# Mutating a minibinder against a Solanum NAC domain-containing protein

Our target was a NAC domain-containing protein from Solanum, possibly a single domain of it.

Target sequence: MEPPGERLGYIFHPSAKERLQFLLRFVAKSAMNDEGFITTNLDVYGEEEPWEIYSQGVASGGLEDDDNYRYRYFITKKNKGENNGSWKQQGEEMPIFFKIGNVSTPHVIGTKKKMHHVHEFGHWIMKQYQLSPVFHSRFDEDRKDYVLCAMKREYIDECSFDETPTTRTS

Starting binder sequence: EEEEEEEEESEEELERRYRRLLKQLDEALAAHKNNPSEETRRRILEILEGLFNLQFRRRDDDDDDDEDEDERR

Folding the sequences together gives this model.
Amino acid sequence: MEPPGERLGYIFHPSAKERLQFLLRFVAKSAMNDEGFITTNLDVYGEEEPWEIYSQGVASGGLEDDDNYRYRYFITKKNKGENNGSWKQQGEEMPIFFKIGNVSTPHVIGTKKKMHHVHEFGHWIMKQYQLSPVFHSRFDEDRKDYVLCAMKREYIDECSFDETPTTRTS
Amino acid sequence: EEEEEEEEESEEELERRYRRLLKQLDEALAAHKNNPSEETRRRILEILEGLFNLQFRRRDDDDDDDEDEDERR
């Protein structure tokens, strides 16, 4: 099956809330309408390394190939032990909520957390999205523990990091 | 200050619709808890989809920038 975006010239780039909406549809076993961009048959937290998982995802589109540094999207079952393999959480898990105008009490619809994975030759970023537990009992139990993962390789700017000077000549 | 908040009227209308959907969600959640069924489940999904669609009519600043500009906050 051909990746849908490679020859169409457009980019699949959902916002955080759109990512949660796709996850909701998956959990509820409704049609996701993601045009095939979201991969649901891989264990993101299993044995494979980030680059192996990423290569099995669907490119988010664009021209030919600019997307090793663009997110690819996966829905996978979350590991209960909160052991995300070699992924390390970066920062706090943040709530995502509906908020319109001056409503003073926004309701949390899900959470987002960012994780990174460092390897000698590459840094990887993942943003994980999870629905609010208030919805767990309303959907099929076999899908309550799933999360959406947006994964990409992080571009490392060698100039901005603690780049050590090269060896001196003396 | 004589402006009638003309621009605020659109915001107020959206807020009212949002509050209504939230109330409907609470009622649907309660109905499903009392009588779990495919119909009550589908009703919850319809309301949630409506909330997502209403949210997308707002300029969503999320922008979920992947670079995590928010990380340092």
């Amino acid at each position: 099956m051909e990746p849908p975006g490679e020859r169409l010239g457009y980019i699949f780039h959902p916002s955080a809330k759109e990512r949660l909406q796709f996850l909701l549809r998956f959990v509820a076993k409704s049609a996701m309408n993601d045009e095939g961009f979201i991969t649901t048959n891989l264990d993101v937290y299993g044995e494979e390394e980030p680059w192996e998982i990423y290569s099995q995802g669907v490119a988010s589109g664009g021209l030919e190939d600019d997307d090793n540094y663009r997110y690819r999207y996966f829905i996978t079952k979350k590991n209960k032990g909160e052991n995300n393999g070699s992924w390390k959480q970066q920062g706090e898990e943040m709530p995502i909520f509906f908020k319109i105008g001056n409503v003073s009490t926004p309701h949390v619809i899900g959470t987002k957390k960012k994780m990174h994975h460092v390897h000698e030759f590459g840094h990887w970023i993942m943003k994980q999205y999870q629905l609010s537990p208030v919805f767990h009992s309303r959907f099929d139990e076999d899908r309550k523990d799933y999360v959406l993962c947006a994964m990409k390789r992080e571009y490392i700017d060698e100039c901005s990091f603690d780049e050590t000077p090269t060896t001196r000549t003396s | 200050e004589e402006e009638e908040e003309e621009e605020e009227e659109s915001e107020e209308e959206l807020e009212r619709r949002y509050r209504r959907l939230l109330k409907q969600l609470d009622e649907a959640l309660a109905a499903h808890k009392n009588n779990p069924s495919e119909e009550t489940r589908r009703r919850i999904l319809e309301i949630l989809e409506g909330l997502f669609n209403l949210q997308f009519r707002r300029r969503d600043d999320d922008d979920d920038d992947d670079e995590d500009e928010d990380e340092r906050r």

All the structures and outcomes here were computed, and none was tested at the bench.

## p.Tyr18Ile

The p.Tyr18Ile candidate was predicted to associate with the target far less readily than the starting design. Tyr18, in the binder's first helix, had hydrogen-bonded to the backbone of target Phe98 and rested against Phe98, Lys99, Ile100 and Val103. With isoleucine, the binder could not be placed reliably, which suggested that the ring, its hydroxyl or both mattered.

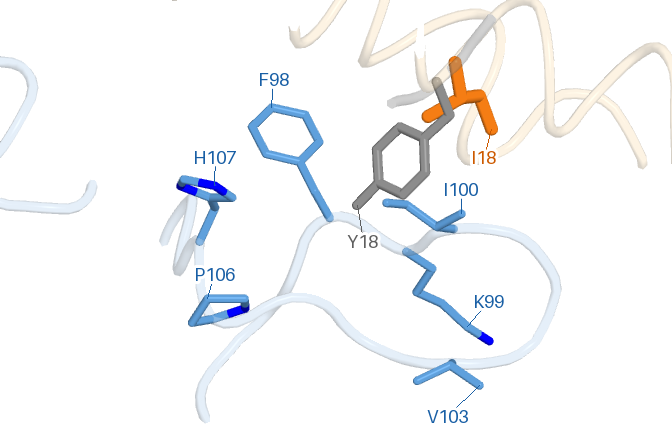
Binder p.Tyr18Ile near target Phe98, Lys99, Ile100 and Val103, with the old side chain gray, the new one orange and target residues blue. Each close-up shows one of several predicted models, with close polar atoms joined by dashes; the text counts only contacts that most of the models share.

## p.Arg19Phe

With p.Arg19Phe, the modelled complex seemed more loosely bound than the start. Binder Arg19 had only grazed target Val103, whereas phenylalanine settled against it. But in the second helix, binder Arg41 let go of target Ala28, and binder Gln55 of target Phe98. Those losses may have outweighed the local gain.

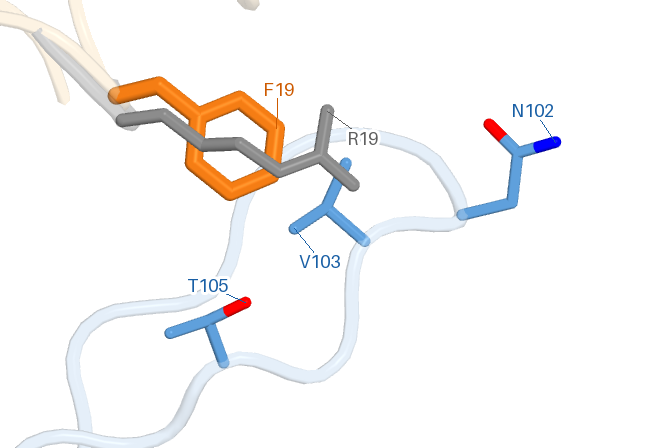
Binder p.Arg19Phe beside target Asn102, Val103 and Thr105.

## p.Tyr18Asp and p.Gln55Val

As a result of p.Tyr18Asp and p.Gln55Val, much predicted affinity was lost, and no dependable pose emerged. Binder Gln55 had touched target Lys17 and Phe98 and hydrogen-bonded to the Lys99 backbone. Valine's side chain cannot make that bond, and aspartate put a charge where the tyrosine had met a largely nonpolar patch. Either could have been responsible.

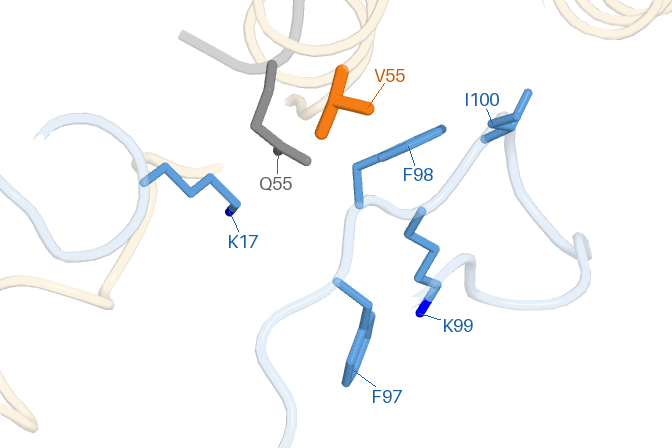
Binder p.Gln55Val with target Lys17, Phe98, Lys99 and Ile100.

## p.Asp64Ile

In the binder's acidic tail, p.Asp64Ile was expected to leave affinity about intact. Neither side chain held a lasting contact. Binder Asp66 gained a salt bridge to target Lys112 and a hydrogen bond to Tyr129, but to no evident benefit, so the start remained the best design so far.

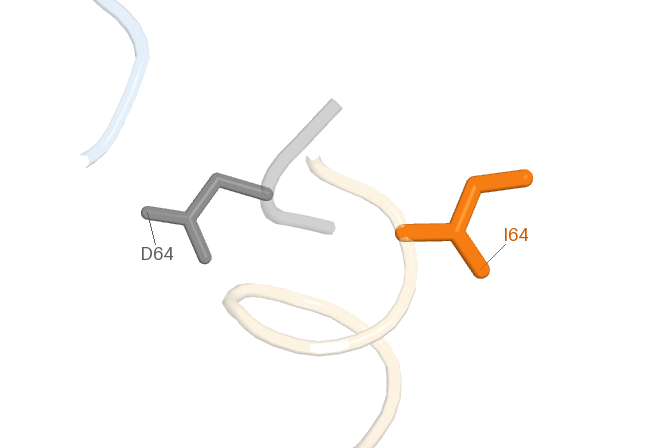
Binder p.Asp64Ile, with the old binder overlaid on the new pose and no target residue nearby.

## p.Leu29Val

The p.Leu29Val candidate was predicted to associate less readily than the start. This first-helix position still touched target Arg138, but the pose shifted. Binder His32 lost target Arg138, and binder Tyr18 traded its hydrogen bond to target Phe98 for one to His107. Leucine's longer reach may have helped keep the helix seated.

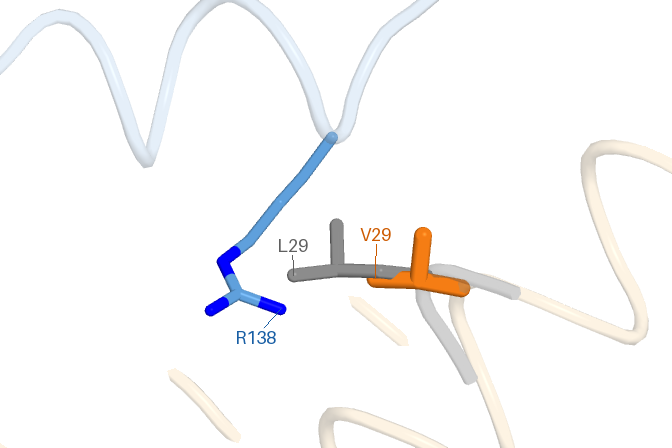
Binder p.Leu29Val beside target Arg138, with the old binder overlaid on the new pose.

## p.Asp60Arg

With p.Asp60Arg, the computed complex seemed more loosely bound. Neither residue at this tail position engaged the target steadily. Farther off, binder Arg41 left target Ala28 for a salt bridge with Asp140, but the contacts did not clearly explain the cost of reversing the charge.

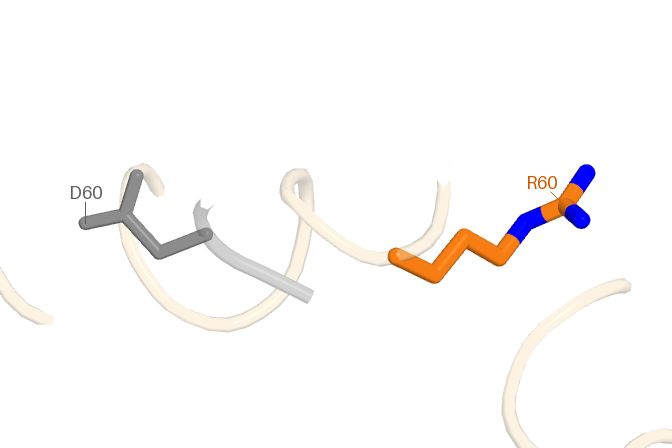
Binder p.Asp60Arg, with the old binder superimposed on the new pose and no target residue in range.

## p.Ile44Leu

As a result of p.Ile44Leu, predicted affinity was gained. In the binder's second helix, isoleucine had touched target Arg138, while leucine reached Phe139 as well. Binder Leu48 also met target Phe139, binder Arg41 formed a salt bridge with target Asp140, and binder Glu49 leaned against target Arg25. Moving the side chain's branch one carbon outward apparently improved the fit against the aromatic ring. This became the best design so far, and we carried the mutation forward.

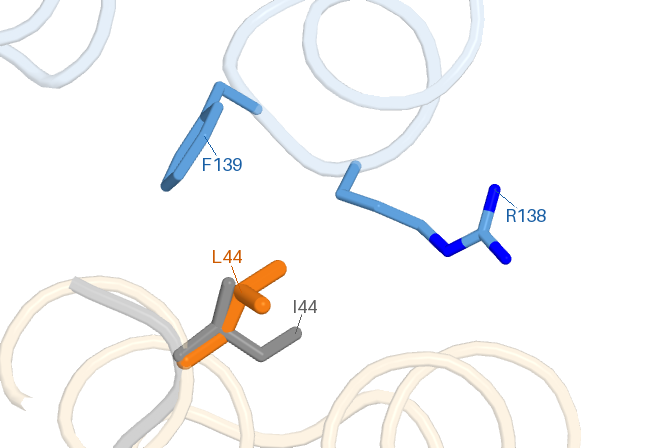
Binder p.Ile44Leu with target Arg138 and Phe139.

## p.Leu29Val and p.Arg41Lys

Together, p.Leu29Val and p.Arg41Lys were expected to lower affinity sharply from that new level, and the binder had no reliable placement. Binder Leu29 had nestled against target Val134, Phe135 and Arg138. Binder Arg41 had linked the target's Ala28 backbone, Phe139 and Asp140. Lysine kept the charge but lacked arginine's broad hydrogen-bonding group, which may have compounded the cost of the shorter valine, though it was never tried alone.

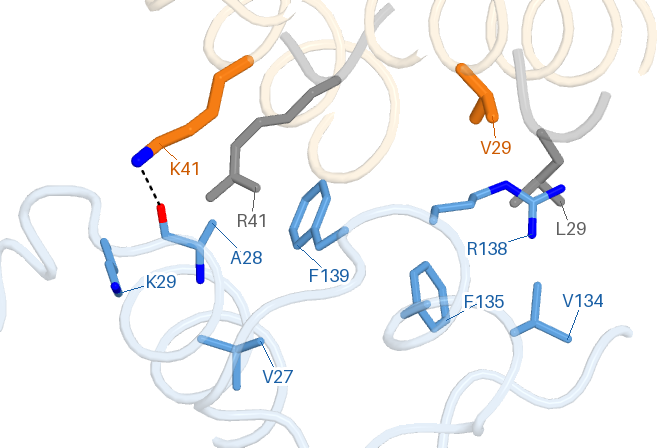
Binder p.Leu29Val and p.Arg41Lys with target Ala28, Val134, Phe135, Arg138 and Phe139.

## p.Leu22Ile and p.Asp26His

The candidate with p.Leu22Ile and p.Asp26His was predicted to associate less readily than the best design so far. In the first helix, binder position 22 switched from target Thr105 to His107, while position 26 lost its hydrogen bond to that histidine. Binder Tyr18 also lost its hold on target Lys99, although binder Gln55 gained packing there. This candidate alone could not apportion the blame.

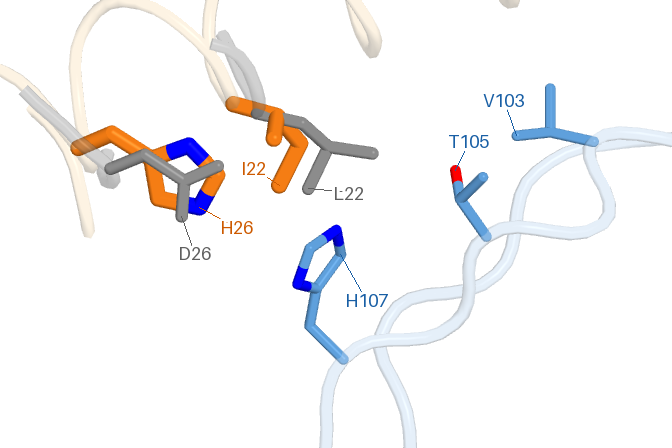
Binder p.Leu22Ile and p.Asp26His near target Val103, Thr105 and His107.

## p.Leu22Ile

With p.Leu22Ile alone, the modelled complex also seemed more loosely bound. Isoleucine again met target His107 instead of Thr105. Binder Tyr18 lost its hydrogen bond to the target's Lys99 backbone, and binder Asp26 lost its own to target His107. In this background, branching close to the helix backbone may have disturbed how neighboring residues met the target loop.

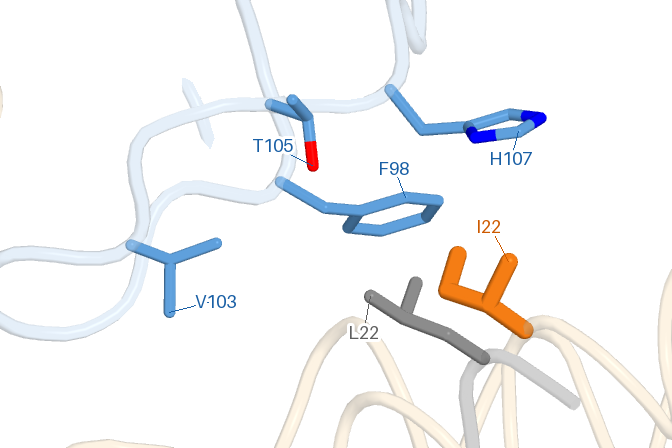
Binder p.Leu22Ile with target Phe98, Val103, Thr105 and His107.

## p.Glu2Gly and p.Arg73Met

As a result of p.Glu2Gly and p.Arg73Met, predicted affinity was neither appreciably gained nor lost. These positions, at opposite ends of the binder, had no stable target partner before or after. Binder Asp68 lost a salt bridge to target Lys152, and binder Arg58 picked up target Ile100. Neither mutation was kept.

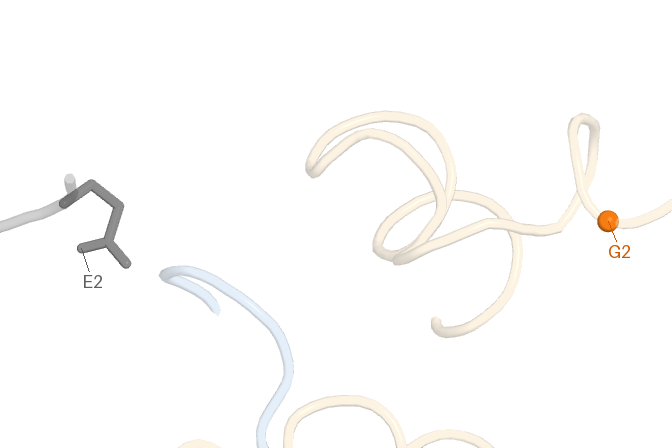
Binder p.Glu2Gly, with the old binder laid over the new pose and no target residue close by.

## p.Glu49Leu

In the binder's second helix, p.Glu49Leu was expected to lower affinity greatly. Glutamate had made a hydrogen bond to target Gln21 and a salt bridge to Arg25. Leucine lay against both, and against target Leu24, but could make neither polar interaction. Nonpolar contact was apparently a poor substitute beside a positively charged partner.

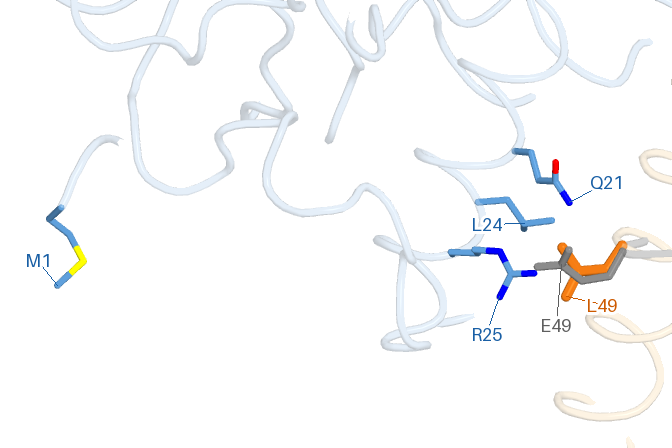
Binder p.Glu49Leu with target Gln21, Leu24 and Arg25.

## p.Asp26His and p.His32Thr

The candidate with p.Asp26His and p.His32Thr was predicted to associate more readily than the best design so far. Binder His32, late in the first helix, had hydrogen-bonded to the backbone of target Arg138. Threonine bonded to the arginine's side chain instead and stayed packed against it. Binder position 26 gave up its bond to target His107, while binder Leu48 exchanged target Phe139 for Phe98.

Threonine's small, hydroxyl-bearing side chain may have suited the arginine, but neither mutation was tried alone, so the credit belonged to the pair. Both joined p.Ile44Leu in the best design so far.

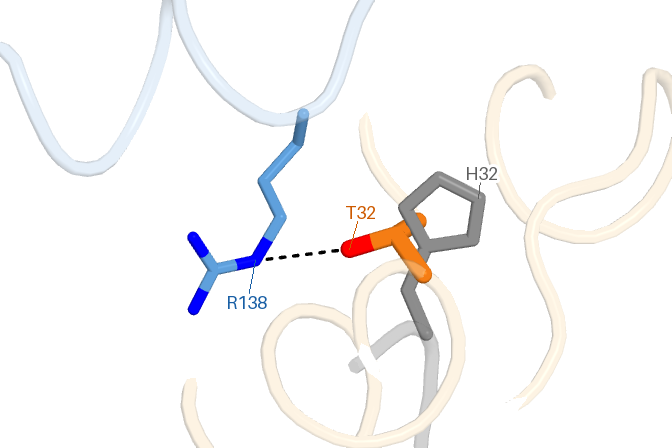
Binder p.His32Thr beside target Arg138.

## p.Asp65Ser

With p.Asp65Ser, the computed complex seemed about as tightly bound, and the mutation was not kept. The backbone of binder Asp65 had hydrogen-bonded to target Lys127, whereas serine made no persistent contact. That tail bond probably contributed little.

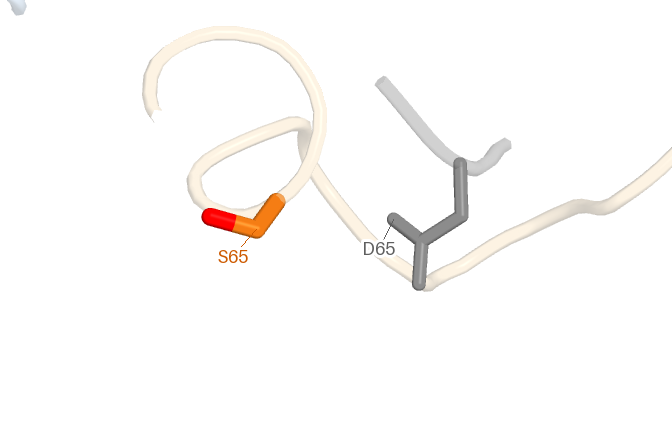
Binder p.Asp65Ser, with the old binder overlaid on the new pose and no target residue near enough to draw.

## p.Arg73Gln

As a result of p.Arg73Gln, predicted affinity was essentially unchanged. The binder's last residue had no steady hold on the target, whether charged or neutral. Binder Leu48 slipped off target Phe98 without evident cost, and the best design so far stood.

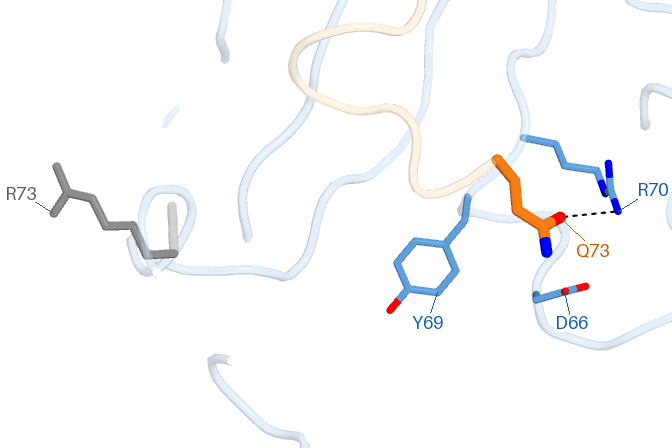
Binder p.Arg73Gln with target Asp66, Tyr69 and Arg70, the old binder superimposed on the new pose.

## p.Gln55Asn

In the second helix, p.Gln55Asn was expected to lower affinity. Asparagine kept the contact with target Lys17 and the bond to the Lys99 backbone, and even added Phe98 and Ile100. Next door, however, binder Phe56 lost target Gln21. Perhaps the shorter amide preserved its bond only by drawing the helix into a poorer fit.

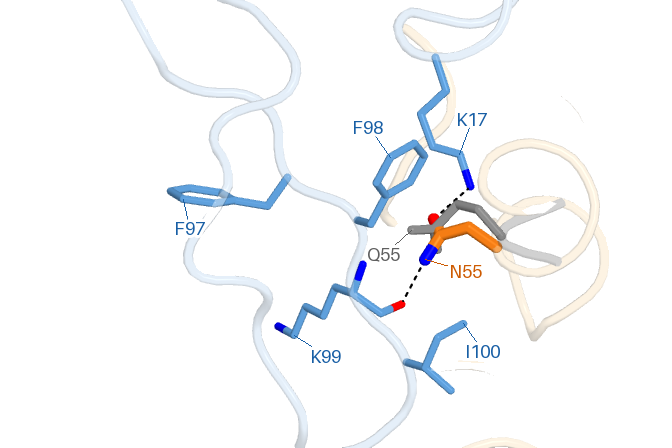
Binder p.Gln55Asn with target Lys17, Phe98, Lys99 and Ile100.

## p.Arg57Val and p.Glu69Leu

The candidate with p.Arg57Val and p.Glu69Leu was predicted to associate about as readily as the best design so far. Binder position 57, in the second helix, and position 69, in the tail, lacked lasting target contacts either way. The nonpolar replacements seemingly found nothing to grip, and neither was retained.

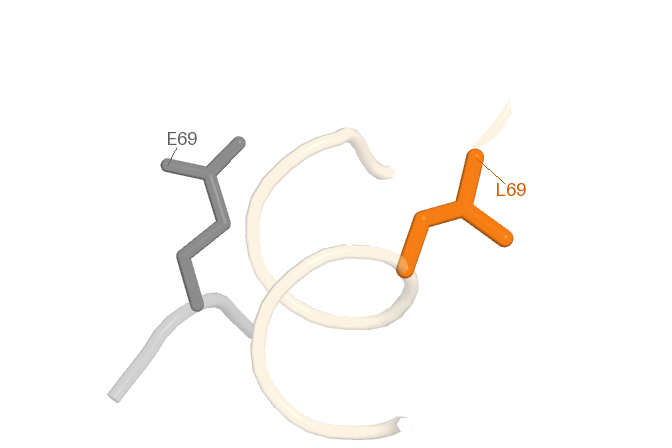
Binder p.Glu69Leu, with the old binder laid over the new pose and no target residue nearby.

## p.Arg19Ile and p.Leu22Ile

With p.Arg19Ile and p.Leu22Ile, the modelled complex seemed about as tightly bound, and the pair was not kept. Binder position 19 had no steady partner either way, while position 22 kept target His107 and lost Thr105. Earlier, p.Leu22Ile had carried a cost. Either p.Arg19Ile or the changes at binder positions 26 and 32 may have offset it, but the contacts did not tell us which.

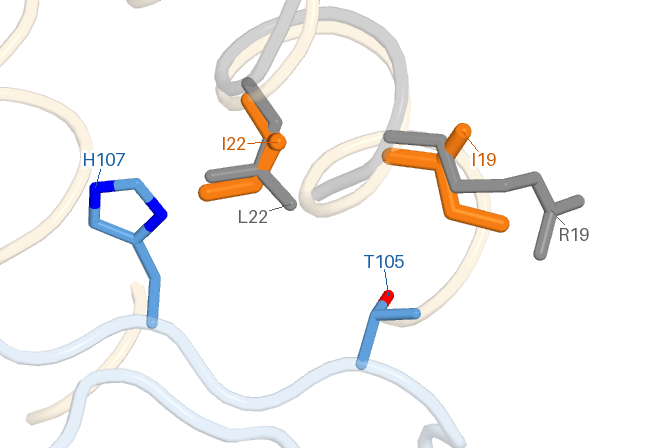
Binder p.Arg19Ile and p.Leu22Ile near target Thr105 and His107.

## The final design: p.Asp26His, p.His32Thr and p.Ile44Leu

The best design overall carried these three mutations. It was predicted to bind far better than the start, through a confidently modelled interface.

Final binder sequence: EEEEEEEEESEEELERRYRRLLKQLHEALAATKNNPSEETRRRLLEILEGLFNLQFRRRDDDDDDDEDEDERR

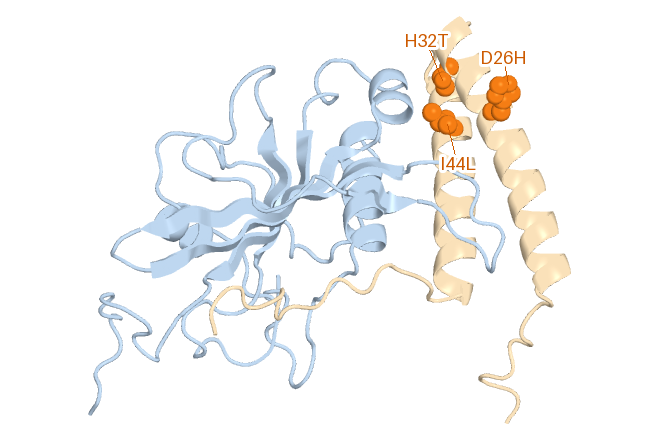
The whole final complex, with the target pale blue, the binder pale orange and the side chains that differ from the start as orange spheres.

## What this target wanted from a binder

The predictions favored two helices with a nonpolar center. Binder Leu45, Leu48, Leu51 and Phe52 covered the surface around target Leu24, Phe98 and Phe135, though none was mutated. On one side, the models preferred tyrosine at binder position 18, with a ring for packing and a hydroxyl for the target's Phe98 backbone, and glutamine at 55, reaching the target's Lys99 backbone. At binder position 49, they favored glutamate, facing target Gln21 and Arg25.

Around target Arg138 and Phe139, the predictions favored leucine at binder positions 29 and 44, with Arg41 retained and Thr32 introduced together with His26. Leucine was also the safer choice at binder position 22.

They argued against removing the binder's Tyr18 ring, shortening Leu29 or Gln55, putting phenylalanine at 19, or trading the charge of Glu49 for nonpolar bulk. Mutations at the binder's ends and in its tail brought no predicted gain, and p.Asp60Arg brought a loss.